# Antibody Fv mutants against a barstar domain-containing protein

The target was a barstar (barnase inhibitor) domain-containing protein from Bacillales.

Target sequence: MKRRSCKAIIEWDKDPSLFPVNEWLRDIVVNFGKIENNRFYGDTWTVLVKVNKLIDDAWNTEADVAFIVDEAPWHLLEAGFSFNLWAGRDIATVRIL

Starting Fv, with heavy chain (HC) and light chain (LC) each numbered sequentially: VH: QVQLQESGPGLVKPSETLSLTCTVSGFSIRKSAIHWVRQAPGKGLEWLGVIDSDGSTKYNTPFTSRLTISVDTSKNQFSLKLSSVTAADTAVYYCARGNPYAIEHWGQGTLVTVSS VL: EIVLTQSPDFQSVTPKEKVTITCRASQSVENLLHWYQQKPDQSPKLLIKHATTLVSGIPSRFSGSGSGTDFTLTINSLEAEDAATYYCQQSNIFPWTFGQGTKLEIK

Predicted starting complex, target first:
Amino acid sequence: MKRRSCKAIIEWDKDPSLFPVNEWLRDIVVNFGKIENNRFYGDTWTVLVKVNKLIDDAWNTEADVAFIVDEAPWHLLEAGFSFNLWAGRDIATVRIL
Amino acid sequence: QVQLQESGPGLVKPSETLSLTCTVSGFSIRKSAIHWVRQAPGKGLEWLGVIDSDGSTKYNTPFTSRLTISVDTSKNQFSLKLSSVTAADTAVYYCARGNPYAIEHWGQGTLVTVSS
Amino acid sequence: EIVLTQSPDFQSVTPKEKVTITCRASQSVENLLHWYQQKPDQSPKLLIKHATTLVSGIPSRFSGSGSGTDFTLTINSLEAEDAATYYCQQSNIFPWTFGQGTKLEIK
Repeated sequence: MKRRSCKAIIEWDKDPSLFPVNEWLRDIVVNFGKIENNRFYGDTWTVLVKVNKLIDDAWNTEADVAFIVDEAPWHLLEAGFSFNLWAGRDIATVRIL
Repeated sequence: QVQLQESGPGLVKPSETLSLTCTVSGFSIRKSAIHWVRQAPGKGLEWLGVIDSDGSTKYNTPFTSRLTISVDTSKNQFSLKLSSVTAADTAVYYCARGNPYAIEHWGQGTLVTVSS
Repeated sequence: EIVLTQSPDFQSVTPKEKVTITCRASQSVENLLHWYQQKPDQSPKLLIKHATTLVSGIPSRFSGSGSGTDFTLTINSLEAEDAATYYCQQSNIFPWTFGQGTKLEIK
């Protein structure tokens, strides 16, 4: 079975040219509840991100996104859904295609 | 107005550590990546590495064992340390601000000579 | 590592003439190829980014073209102040690399 993934557009708040292209980035999480003062108030899920290419002259990329586990809220990853990526701070906004 | 200024000793002895500082102003350090590039006298440009404000780095392959690039956001400063230098490390060293995939704002450069 | 090979290494040029400098990549860099000008004793200056995009403040006599492996910088009517060394640089694959440079001099 292939790893399940979704296509996305990512608006970065961190220079995306520092990431290796076409490799799964690790140590990124999402919390669909609330994050305040570095405290997480809902379940936290690891999000694997693979950056495919820069879309424009700004910090926007095409990417594939995935959860690690089947128990993750895969049903939320539908076209138009948006969420933030966290790695010590909010580093990007994801929009599922 | 974007400004980057390199500073450090102009002369370094062989086998010692070259240490440079890049002081920046006129832009948000939080949303910037700083590149280091050097140019040996009469030679071309050589990319050394890059760091963003959260400390993430990439280094050119020949330098991975000798090069450390760091940032102190409280001082608007980036630093370069290159250990175990030889005469081949004599060059003008530049720090520069990246803007996705291009290197657009360059400091004036500082010459470092490695000599006994 | 991606090798960028510029041509020619050196060119002596009469003012007002058209100048063409090429850059060939050892493998595709898509459009992530940039051009810099460096005058004697000065820092490099970005002229063209993403193969074809003229940077704000750069004279319109400069243009860039190409994609993939073959790229060209064109100066359509050379001026005396354009005497400099020109470098291409790719940012598609780490480590980022520069071409060896093309030196332009005025006849």

All structures and binding effects here were inferred by computation, and none was measured.

1. HC S32A replaced a CDR-H1 serine whose contacts were unknown, because the starting Fv could not be placed reliably on the target. The mutant behaved as an improved binder in the prediction and became the current lead. The alanine only grazed target W59, so direct contact did not explain the gain.

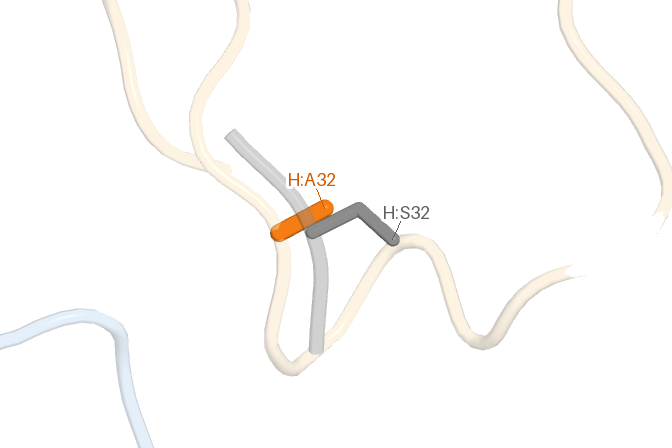
HC S32A, with the old side chain gray and the new one orange; target residues, blue in the close-ups, are too distant to appear here. Here and below, any dashes link polar atoms that lie close in one sampled model; the text goes by what most predictions agree on, which may be fewer bonds.

2. HC A33K changed the next residue in CDR-H1, an alanine resting against target D15. Upon this mutation, the complex was predicted to form far less readily. No dependable binding mode emerged. Although lysine could in principle pair with aspartate, there was probably too little room for so long a side chain.

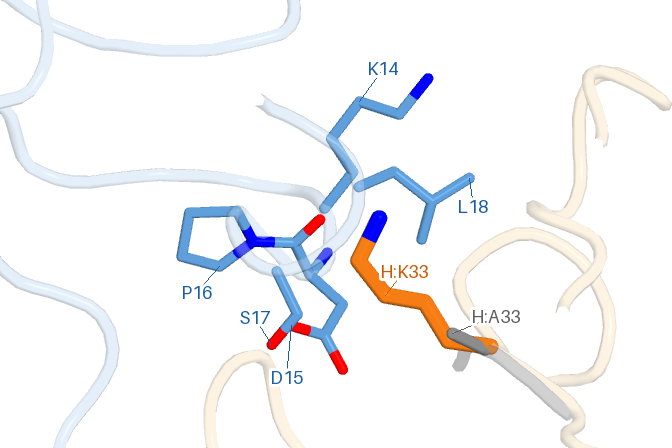
HC A33K overlaid on the earlier pose, beside target K14, D15, P16, S17 and L18.

3. HC P100G removed a CDR-H3 proline that lay against target D15, L54 and W59. Relative to the current lead, predicted binding improved greatly, and the mutation was kept. The glycine backbone hydrogen-bonded to target D15, and its neighbours gained hydrogen bonds too: HC N99 to target D15 and W59, and HC Y101 to the backbone of target P16. Proline restricts the backbone and lacks an amide hydrogen, so glycine probably both supplied a donor and let the loop settle against the target.

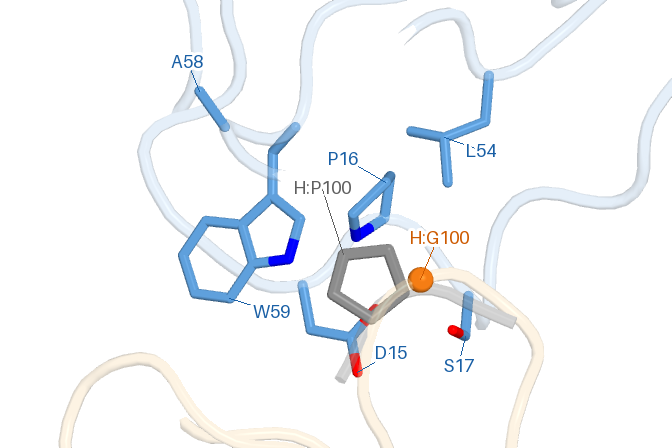
HC P100G with target D15, P16, S17, L54 and W59.

4. HC R30D + LC K49H altered a CDR-H1 arginine that brushed target R89 and a framework lysine that formed a salt bridge with target D57. Carrying both, the Fv was expected to attach far less firmly. It could no longer be positioned with confidence. Histidine is shorter than lysine and mostly neutral, making loss of the salt bridge a plausible cause, though this mutant alone could not separate the two changes.

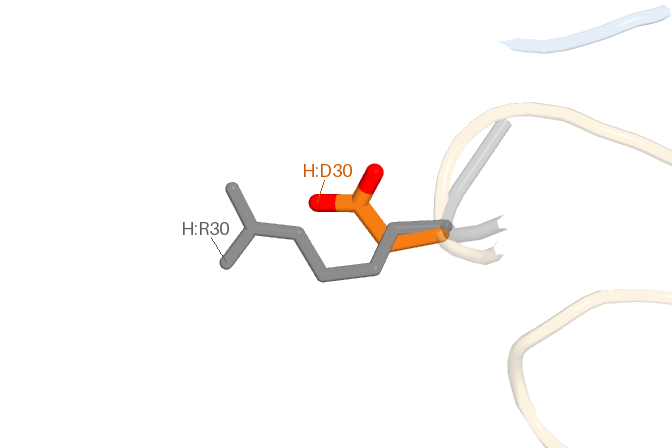
HC R30D overlaid on the earlier pose, with no target residue near enough to draw.

5. HC G100I put a branched side chain on the CDR-H3 glycine whose backbone bonded to target D15. Under this mutation, computed binding was worse. The isoleucine nevertheless kept that bond, added another to target S17 and packed against target L54, D57 and W59. These contacts did not account for the decline; perhaps the loop preferred a conformation that glycine adopted more easily.

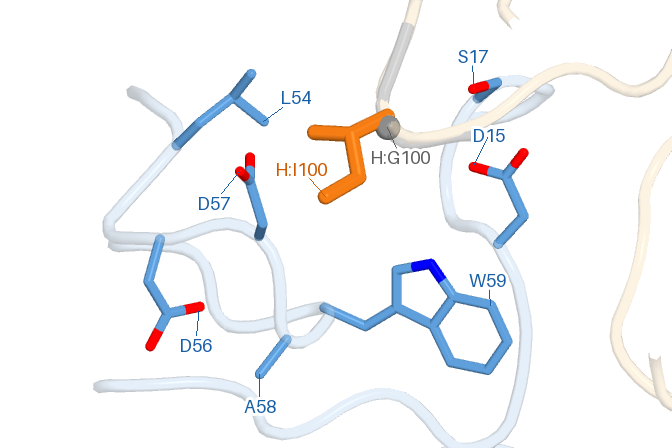
HC G100I among target D15, S17, L54, D57 and W59.

6. HC G98K + LC H50N changed a CDR-H3 glycine in slight contact with target D15 and a CDR-L2 histidine that just reached target L54. This mutant was modelled as a severely compromised binder. It had no reliable pose from which to read contacts. Lysine may have crowded or distorted CDR-H3, but the histidine could also have mattered.

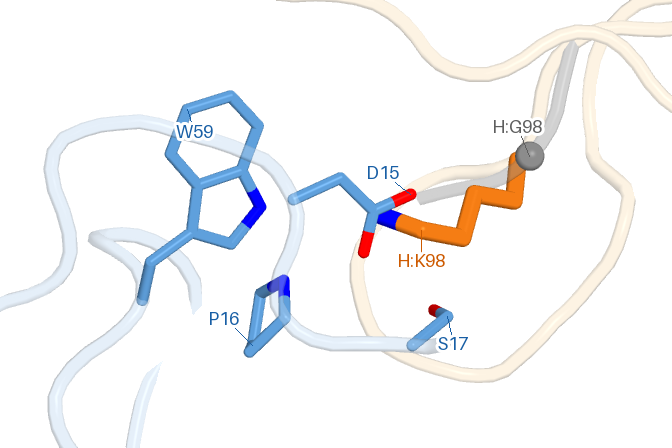
HC G98K overlaid on the earlier pose, near target D15, P16, S17 and W59.

7. HC Y101N + LC L32M replaced a CDR-H3 tyrosine and a CDR-L1 leucine, both of which leaned on target V21. The tyrosine also packed against target P16, S17 and L54, hydrogen-bonded to the backbone of target P16 and F19, and used its own backbone to bond to target S17. With these mutations, the modelled complex formed much less readily. Its geometry was uncertain. Asparagine seemed too short and polar to do the tyrosine's work, although neither mutation was tried alone.

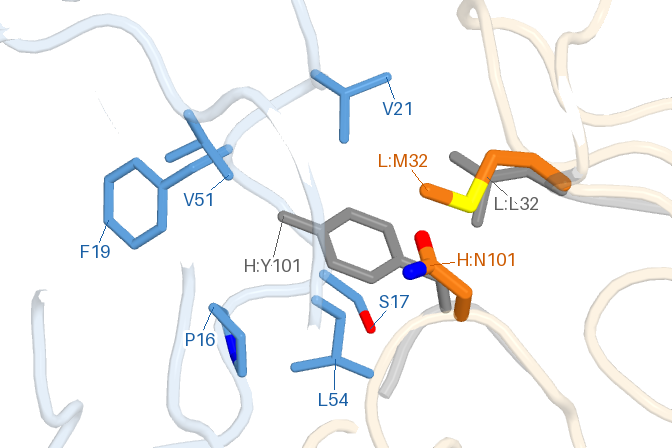
HC Y101N + LC L32M overlaid on the earlier pose, with target P16, S17, F19, V21 and L54.

8. HC G100R introduced a long, positive side chain at the glycine that hydrogen-bonded to target D15. Against the current lead, predicted binding deteriorated sharply. No trustworthy arrangement of the complex was found, despite the acidic target residues nearby. As with proline and isoleucine, the likely cost was added bulk or lost backbone freedom.

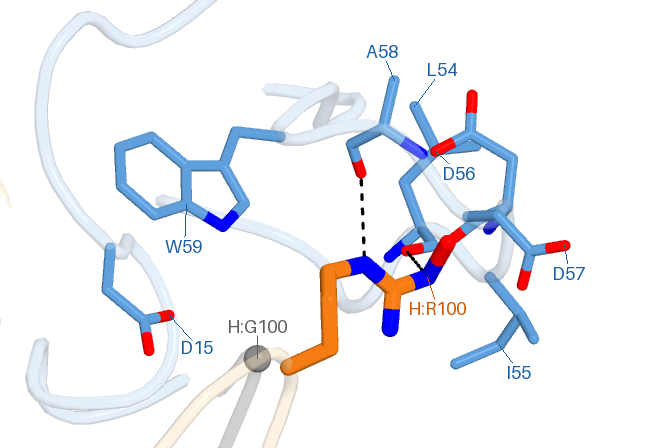
HC G100R with target D15, L54, D56, D57 and W59.

9. HC K58G + HC G100K removed a CDR-H2 lysine that skimmed target L18 and placed a lysine at the CDR-H3 glycine bonded to target D15. With this pair, the Fv was predicted to hold the target far less firmly. Its contacts could not be assigned reliably. The result fitted a preference for glycine at HC position 100, though a contribution from HC K58G could not be excluded.

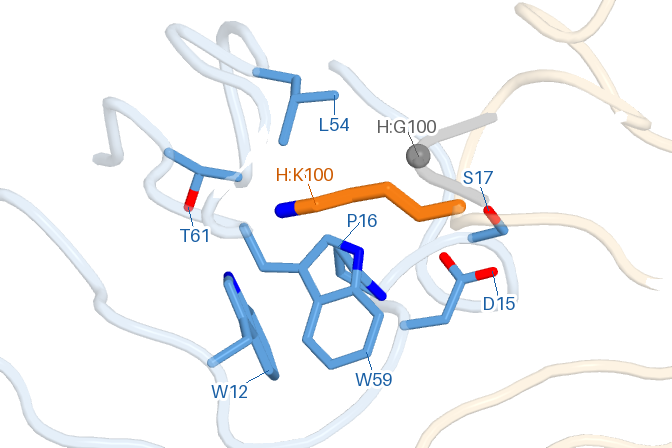
HC G100K overlaid on the earlier pose, near target D15, P16, S17, L54 and W59.

10. LC L32Y enlarged the CDR-L1 leucine that sat against target V21. Computed binding was essentially unaffected, and the current lead kept its leucine. The tyrosine preserved the packing and added a hydrogen bond to the backbone of target L54. Either side chain apparently covered the valine adequately, and the new bond may only have replaced one to water.

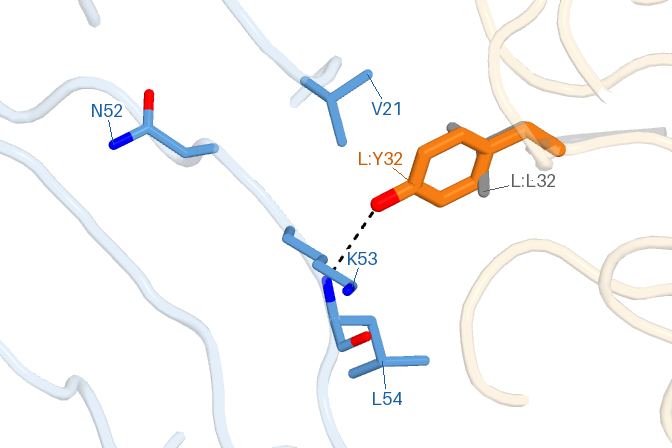
LC L32Y beside target V21, N52, K53 and L54.

11. HC T57A trimmed a CDR-H2 threonine in marginal contact with target L18. In the prediction, the mutant behaved as a binder roughly equivalent to the current lead, and it was not carried forward. Alanine touched the same leucine just as lightly, suggesting that the threonine's hydroxyl and methyl groups had contributed little.

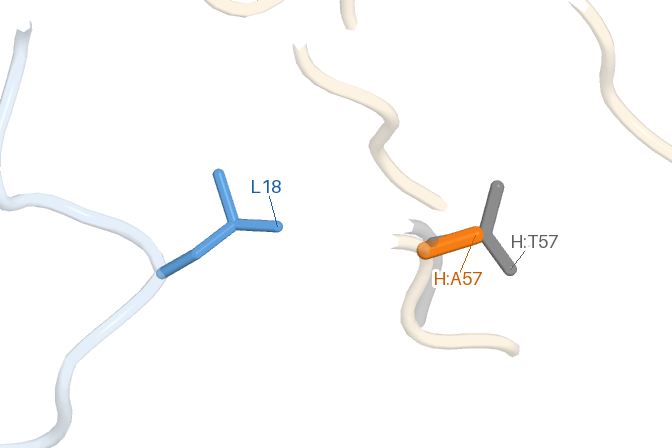
HC T57A next to target L18.

12. HC G98K + HC N99K placed adjacent lysines in CDR-H3. The glycine had only brushed target D15, whereas the asparagine had bonded to that aspartate through its backbone and also hydrogen-bonded to target W59. Upon the double mutation, the complex was expected to form far less readily. No convincing pose remained. Two bulky, like-charged residues probably disturbed the loop's hydrogen bonding. Both mutants containing HC G98K fared badly, but neither isolated it.

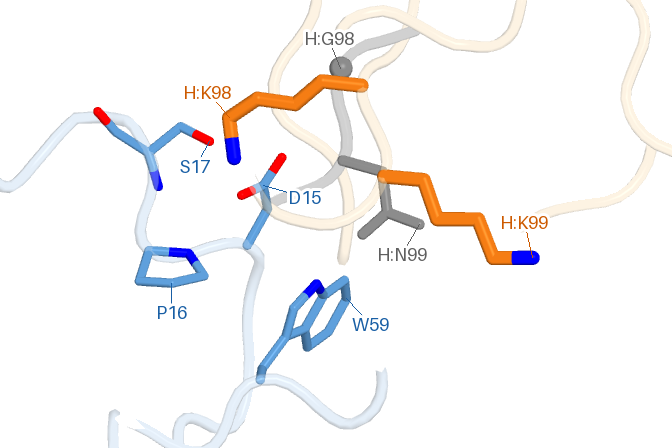
HC G98K + HC N99K overlaid on the earlier pose, with target D15, P16, S17 and W59.

13. HC R30D, now on its own, reversed the charge of the CDR-H1 arginine that grazed target R89. Relative to the current lead, modelled binding persisted about unchanged, and the arginine stayed. The aspartate also made only glancing contact with target R89, forming no salt bridge. This tolerance pointed to LC K49H, and the likely loss of its link to target D57, as the main liability in mutant 4.

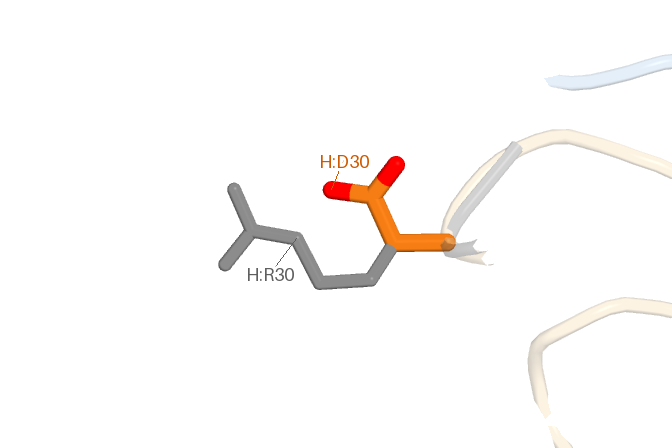
HC R30D, with no target residue close enough to show.

14. HC K31Q neutralised a CDR-H1 lysine that formed a salt bridge with target D13, lay along target D13, K14 and W59, and shared a backbone-to-backbone hydrogen bond with target D15. Carrying glutamine, the Fv was predicted to attach much less firmly. Its placement on the target became uncertain. Glutamine has the same backbone groups, so the missing charge and shorter aliphatic stem were the likelier causes.

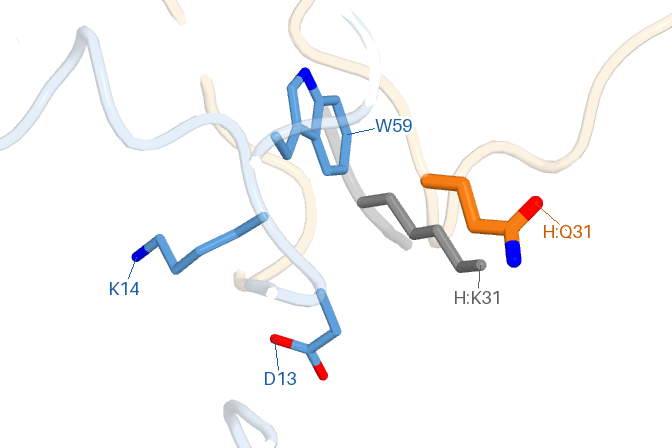
HC K31Q with target D13, K14 and W59.

15. HC Y101I exchanged the CDR-H3 tyrosine that had engaged target P16, S17, F19, V21 and L54. Under this mutation, predicted binding was far worse. The Fv shifted, leaving the isoleucine against target L54, D56 and D57. HC K31 and HC N99 lost their backbone bonds to target D15, and HC E104 came close to the like-charged target D57. HC N99 traded its hydrogen bond to target W59 for one through its backbone, and LC F94 gained packing against target S17. The tyrosine's ring and hydroxyl had apparently fixed the Fv's position in a way that hydrophobic bulk alone could not.

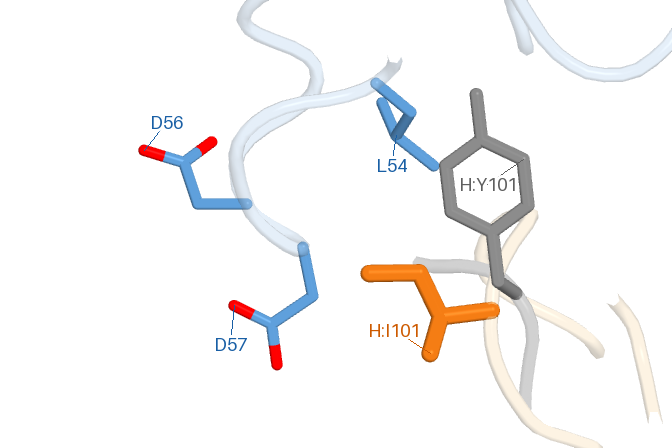
HC Y101I, with the earlier binder overlaid on the mutant's pose, near target L54, D56 and D57.

16. HC S53G + LC N92M changed a CDR-H2 serine that just reached target R89 and a CDR-L3 asparagine that skimmed target P20 and V21. The mutant was computed to be an improved binder, and both mutations entered the current lead. The glycine made no consistent target contact, while the methionine packed against target V21 and N22. A longer, nonpolar side chain plausibly suited the valine, but glycine might also have relaxed CDR-H2, so the credit could not be divided.

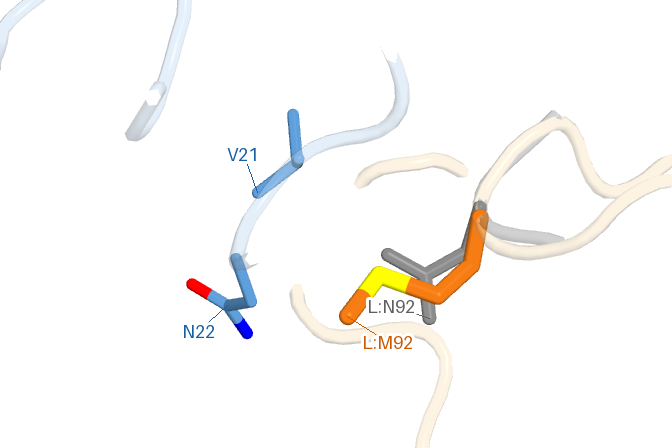
LC N92M beside target V21 and N22.

17. HC D54N took the charge from a CDR-H2 aspartate that formed salt bridges with target K14 and R89. Upon this change, the predicted complex formed far less readily. The asparagine merely brushed target K14 and A87, and LC M92 lost its packing against target N22. Since the two side chains are nearly the same size, the negative charge was most likely what this basic patch required.

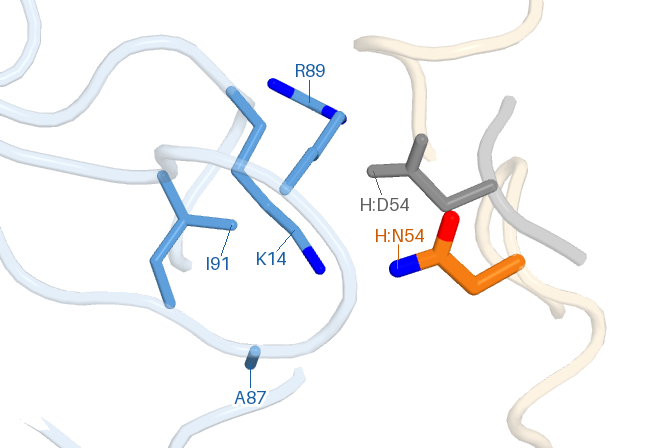
HC D54N with target K14, A87, R89 and I91.

18. HC A33H put a ring in place of the CDR-H1 alanine that rested on target D15. Compared with the current lead, computed binding deteriorated greatly. Yet the histidine hydrogen-bonded to target D15 and S17 and packed against both, as well as target L18. HC G100 also gained a backbone bond to target S17, while LC M92 lost its packing on target N22. These contacts did not explain so large a drop, but together with the lysine mutant the result suggested that this position needed a small residue.

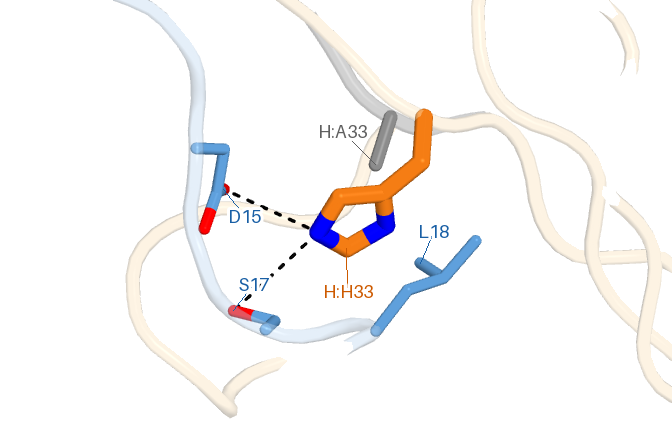
HC A33H against target D15, S17 and L18.

The best design overall was mutant 16, which carried HC S32A + HC S53G + HC P100G + LC N92M. It was predicted to bind far better than the starting Fv, with a confidently modelled interface.

Final sequence: VH: QVQLQESGPGLVKPSETLSLTCTVSGFSIRKAAIHWVRQAPGKGLEWLGVIDGDGSTKYNTPFTSRLTISVDTSKNQFSLKLSSVTAADTAVYYCARGNGYAIEHWGQGTLVTVSS VL: EIVLTQSPDFQSVTPKEKVTITCRASQSVENLLHWYQQKPDQSPKLLIKHATTLVSGIPSRFSGSGSGTDFTLTINSLEAEDAATYYCQQSMIFPWTFGQGTKLEIK

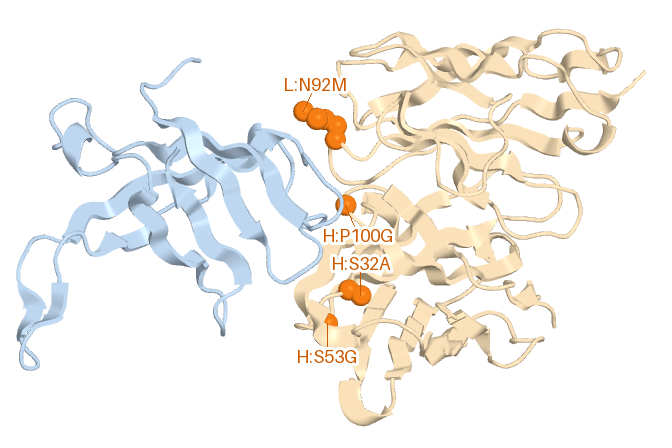
The whole final complex, with the target pale blue, the Fv pale orange and the side chains that differ from the start as orange spheres.

Taken together, the predictions favored a binder that fitted closely against the target loop from D13 to V21. CDR-H3 was central, with a flexible glycine at HC 100 and an asparagine at HC 99 offering backbone bonds to target D15, and a tyrosine at HC 101 combining ring packing with hydrogen bonds. Alanine was preferred over larger residues at HC 33. Around this core, the models favored complementary charges: lysine at HC 31 for target D13, aspartate at HC 54 for target K14 and R89, and probably lysine at LC 49 for target D57.

Target V21 was covered about equally well by leucine or tyrosine at LC 32, and methionine at LC 92 was favored in combination with glycine at HC 53. HC V50, HC D52, LC E30, LC F94 and LC W96 also lined the modelled interface but were never varied, while the peripheral HC 30 and HC 57 tolerated the changes tried. The predictions argued against adding bulk at HC 33 or HC 100, putting lysine or arginine into HC 98 to 100, replacing HC Y101 or neutralising the salt bridges. Extra contacts alone were a poor guide to better predicted binding.